Interviewer: The target is a zinc-ribbon domain-containing protein from an unclassified Streptomyces, possibly just one domain of it: MTRRTRFLVNEHPVIAAQWHPELNTELNLTLIGPGSHKSAFWQCDEGHVWQAQIHSLVAGTGCPQCAGYVPRGRAMRSQQPSMRDGCR

The starting design is an antibody Fv: VH: QVQLVQSGAEVKKPGSSVKVSCKASGGSDSSALYSWVRQAPGQGLEWMGGIHLFPQKPNYAQKFQGRVTITADESTSTAYMELSSLRSEDTAVYYCAREKGLKKVKNFWGQGTLVTVSS VL: DIVMTQSPDSLAVSLGERATINCKSSQSVYYFLRKKNRLAWYQQKPGQPPKLLIYWASTRASGVPDRFSGSGSGTDFTLTISSLQAEDVAVYYCQQSINAQPTFGQGTKVEIK

How does it sit?

Designer: I'll mark heavy-chain residues H: and light-chain residues L:, numbered sequentially along each chain, and leave target residues unprefixed. In CDR-H2, H:F54 lies against F41, V49, W50 and A75, with H:P55 against L23 and F41. CDR-H3 makes backbone hydrogen bonds with D45 and E46, while the light chain reaches A16, A17, P21, E22, L29 and D45. All structures and binding effects here, however plausible, are computed rather than measured.

Interviewer: Take L:F32Q with L:R34L. L:F32 has no stable contact, while L:R34 hydrogen-bonds to the A17 backbone and forms a salt bridge with D45. What happens?

Designer: Affinity is expected to stay about the same, so we keep the starting design. The glutamine finds no partner and the leucine only grazes A17. The pose shifts, with H:H52 leaving H20 and H:F54 reaching Q51. New contacts may offset the lost ones.

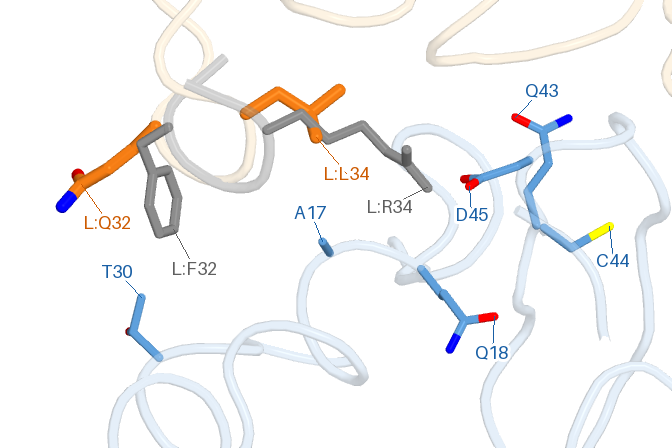
L:R34L and L:F32Q near A17 and D45, with old side chains gray, new ones orange and target residues blue. Here and below, any dashes link polar atoms that lie close in one sampled model; the text follows the consensus of the predictions, so the two can differ.

Interviewer: What about H:G101R with L:L33Q? The glycine's backbone bonds to E46, and the leucine rests on A16 and L29.

Designer: Predicted affinity hardly moves. The arginine trades the E46 bond for a salt bridge with E22, and the glutamine keeps the leucine's partners. L:R38 also pairs with E22, but H:H52 loses H20, so gains and losses may cancel.

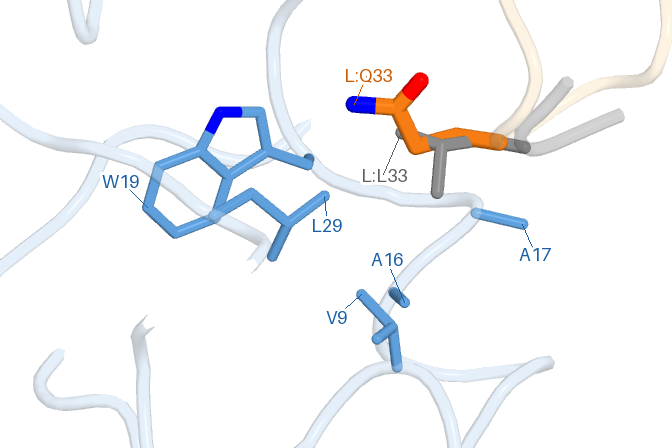
L:L33Q beside A16 and L29.

Interviewer: And L:I98Y, where the CDR-L3 isoleucine has no lasting target contact?

Designer: No real change in affinity is expected. The tyrosine makes no lasting contact either, so its ring probably has nothing to offer here.

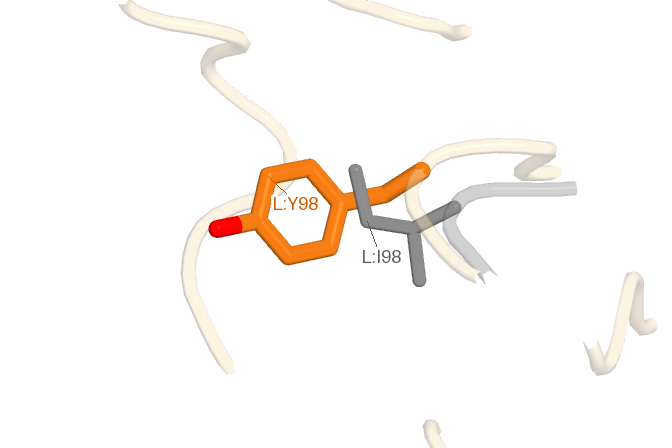
L:I98Y, with no target residue close enough to draw.

Interviewer: How about H:F54M with H:P55L? The old pair covers L23, F41, V49, W50 and A75.

Designer: That is expected to reduce affinity sharply, and the design has no reliable pose. A flat ring and a rigid proline give way to more flexible residues, which could undo the fit against this hydrophobic patch. I can't separate the two edits.

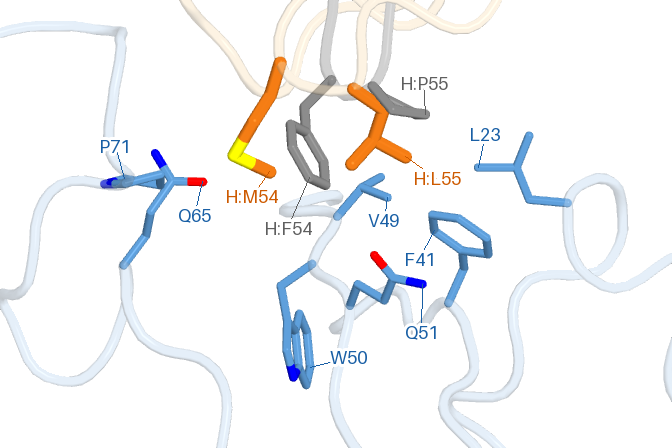
H:F54M and H:P55L near L23, F41, V49 and W50.

Interviewer: Suppose H:F54V comes with L:R34K, changing the ring on that patch and the arginine at A17 and D45.

Designer: The pair is expected to reduce affinity. Lysine keeps the salt bridge and touches A17, though without the hydrogen bond. Valine merely brushes V49. It seems too short to span the patch, but either edit could contribute.

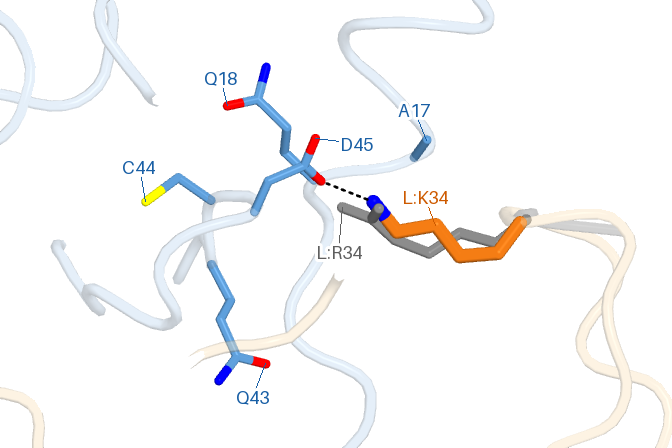
L:R34K near A17 and D45.

Interviewer: What of H:L102F? The leucine touches Q43 and D45 and bonds to D45 backbone to backbone.

Designer: Expected affinity is much the same. Phenylalanine keeps Q43 and the backbone bond, which needs no particular side chain. The starting design is still the best design so far.

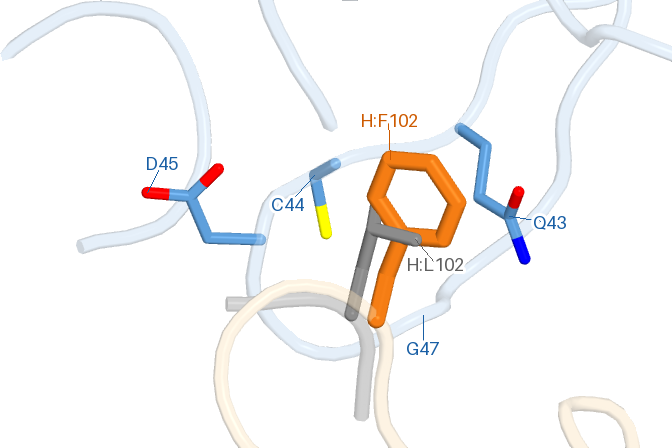
H:L102F beside Q43 and D45.

Interviewer: Consider H:L33K with H:E99R. Neither old residue holds a steady target contact.

Designer: Together they are expected to enhance affinity, giving a new best design so far. H:K33 forms a salt bridge with E22, although H:H52 loses its hydrogen bond to H20. H:R99 has no steady partner, but swapping an acid for a base may suit a surface carrying E22, D45 and E46. Neither edit can take sole credit.

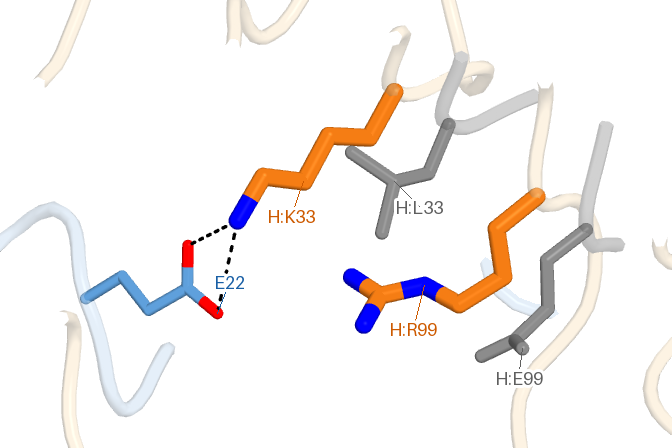
H:L33K and H:E99R, shown with E22.

Interviewer: On that background, what do H:L102Y and L:R38K do? The leucine now touches just Q43, and the arginine skims P21.

Designer: They are expected to leave affinity about level, and aren't kept. Tyrosine still meets Q43 and lysine still skims P21. Once more, a ring at H:102 seems to add little.

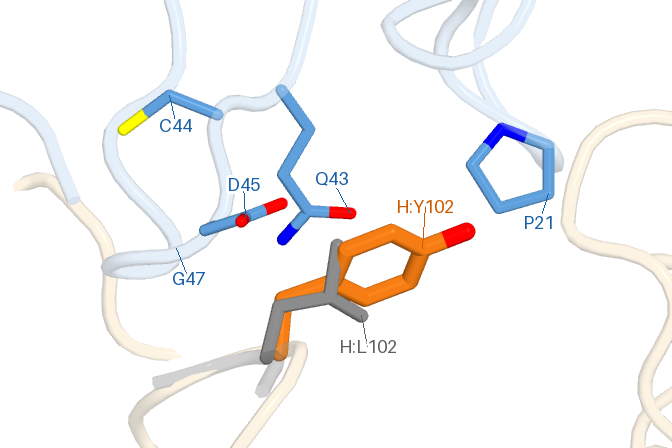
H:L102Y near Q43 and D45.

Interviewer: And H:K103I? That lysine lies against D45, and their backbones are hydrogen-bonded.

Designer: Here the prediction is essentially unchanged affinity. Isoleucine preserves both interactions, which suggests that backbone placement matters more than charge at this position.

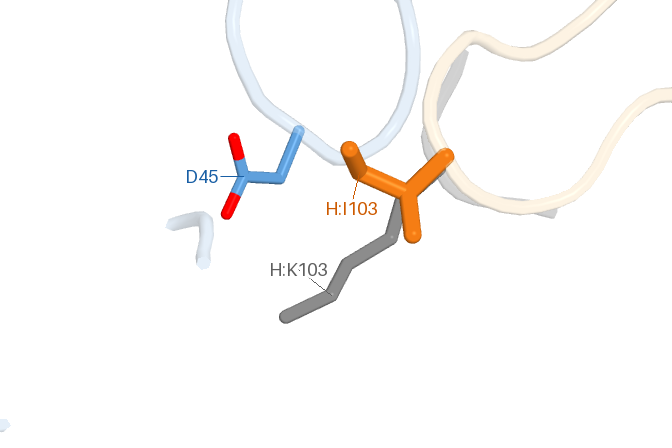
H:K103I beside D45.

Interviewer: What about L:A100L, where the CDR-L3 alanine touches E22?

Designer: This edit is expected to enhance affinity and joins the best design so far. E22 remains the partner. Leucine may cover more of the glutamate's nonpolar stem, though the contacts alone don't explain the gain.

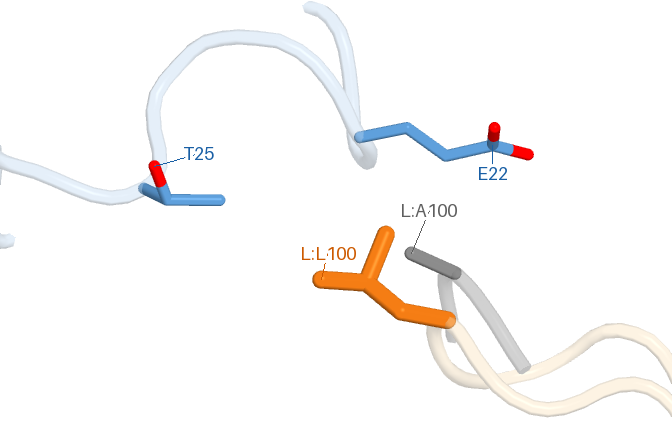
L:A100L near E22 and T25.

Interviewer: Take H:F54L with L:R34G. The ring currently meets F41, V49 and W50, while the arginine bonds to the A17 and Q43 backbones and pairs with D45.

Designer: They are expected to reduce affinity greatly, so we drop them. Leucine retains only V49, and glycine holds nothing. Since replacing L:R34 was tolerated earlier, I suspect the missing ring, but glycine could also loosen CDR-L1.

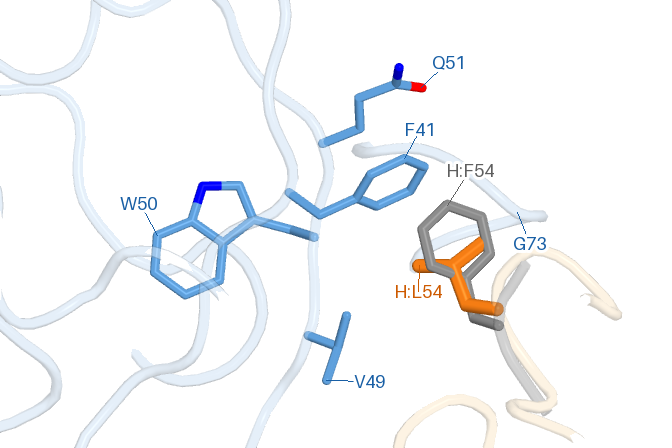
H:F54L near F41, V49 and W50.

Interviewer: How do H:S31N and H:H52W fare? The serine bonds to the V49 backbone, and the histidine bonds to E22 and touches L23.

Designer: The combination is expected to enhance affinity and becomes the best design so far. Asparagine keeps the V49 bond, touches H48 and adds a hydrogen bond to Q65. Tryptophan keeps the E22 bond while spreading across H20, E22, L23 and V49. Both appear to extend their reach without sacrificing polar contacts, so either or both could be responsible.

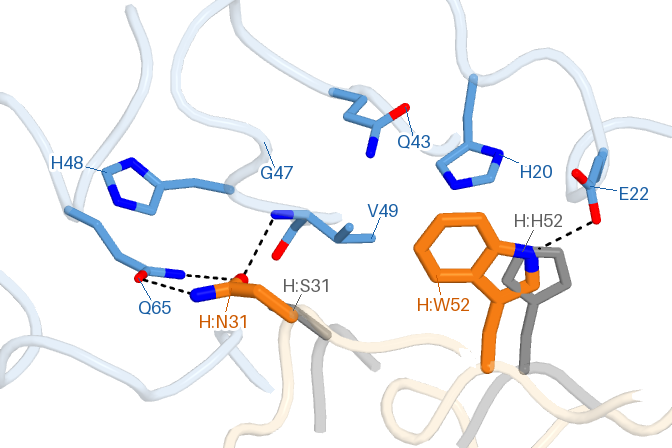
H:H52W and H:S31N among H20, E22, H48, V49 and Q65.

Interviewer: What about H:N31I with L:L100P? The asparagine has those links to H48, V49 and Q65, and the leucine lies against E22.

Designer: These edits are expected to reduce affinity substantially. Isoleucine touches G47 and H48, but its side chain cannot hydrogen-bond, and the V49 and Q65 bonds disappear. H:K57 also loses a bond to T25. Proline still meets E22 but may distort its loop, so the cause could be shared.

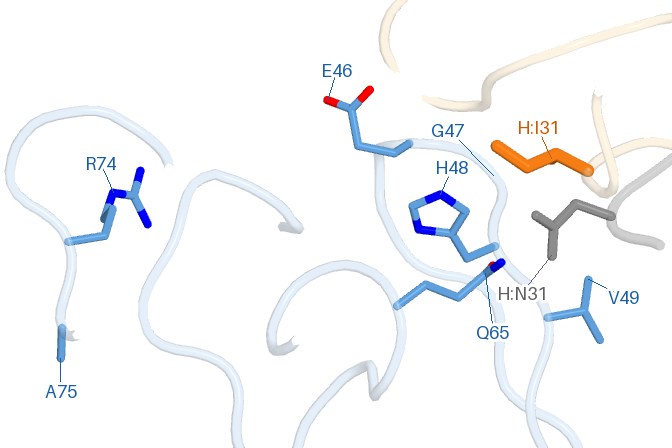
H:N31I near G47, H48, V49 and Q65.

Interviewer: And H:Q56R with H:P58T, at CDR-H2 positions without stable target contacts?

Designer: Affinity is expected to hold roughly steady, so the best design so far stands. Neither new residue engages the target. Elsewhere, L:Y31 gains a bond to the W19 backbone and H:K57 loses its bond to T25, perhaps an even trade.

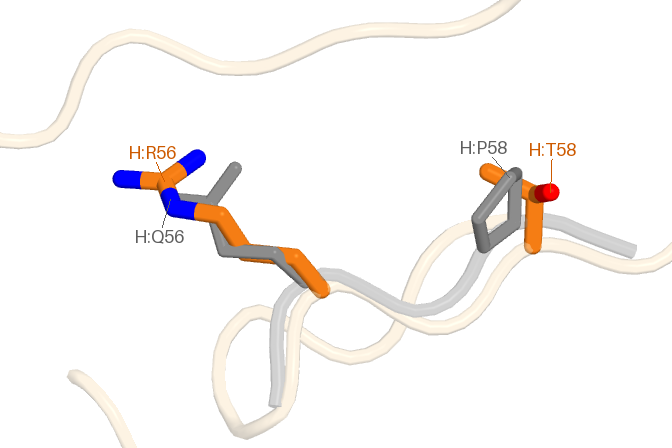
H:Q56R and H:P58T, with no target residue near enough to show.

Interviewer: Consider H:F54W with L:L100A. The phenylalanine now spans F41, V49, W50, Q51 and A75, and the leucine touches E22.

Designer: This design is expected to reduce affinity. Tryptophan keeps F41, V49 and W50 but loses Q51 and A75, while alanine still meets E22. The larger ring may fit less well, but undoing the favorable leucine edit could explain the decline by itself.

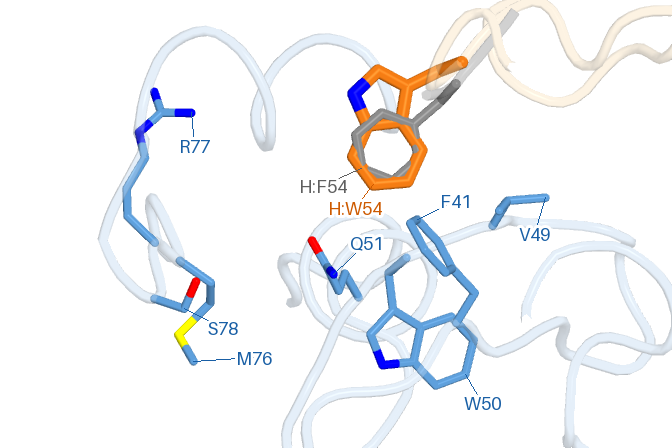
H:F54W near F41, V49, W50 and Q51.

Interviewer: Which design comes out best overall?

Designer: The one carrying H:S31N, H:L33K, H:H52W, H:E99R and L:A100L. Its modelled interface is confident, and the edits are expected to enhance affinity greatly over the start.

Its sequence is: VH: QVQLVQSGAEVKKPGSSVKVSCKASGGSDSNAKYSWVRQAPGQGLEWMGGIWLFPQKPNYAQKFQGRVTITADESTSTAYMELSSLRSEDTAVYYCARRKGLKKVKNFWGQGTLVTVSS VL: DIVMTQSPDSLAVSLGERATINCKSSQSVYYFLRKKNRLAWYQQKPGQPPKLLIYWASTRASGVPDRFSGSGSGTDFTLTISSLQAEDVAVYYCQQSINLQPTFGQGTKVEIK

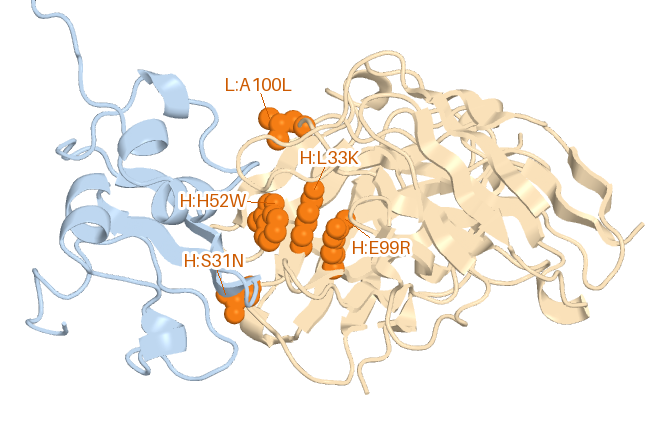
The final complex, with the target pale blue, the binder pale orange and side chains that differ from the start as orange spheres.

Interviewer: So what does this target want from a binder?

Designer: The predictions favor phenylalanine at H:54 on the F41, V49 and W50 patch, with proline beside it at H:55. Around E22, they favor a positive lysine at H:33, a broad, hydrogen-bonding tryptophan at H:52 and a nonpolar leucine at L:100. At H:31, they favor a polar asparagine that reaches V49 and Q65. Arginine at H:99 accompanies the lysine, though its own contribution is unknown.

D45 is held by the H:103 backbone and by L:R34, whose salt bridge seems dispensable if the pose adjusts. H:102 and H:103 tolerate other side chains, and edits at positions out of contact often change little.

The predictions argue against replacing H:F54, since every design that does so fares worse, although each also carries another edit. They also discourage combining a nonpolar H:31 with proline at L:100.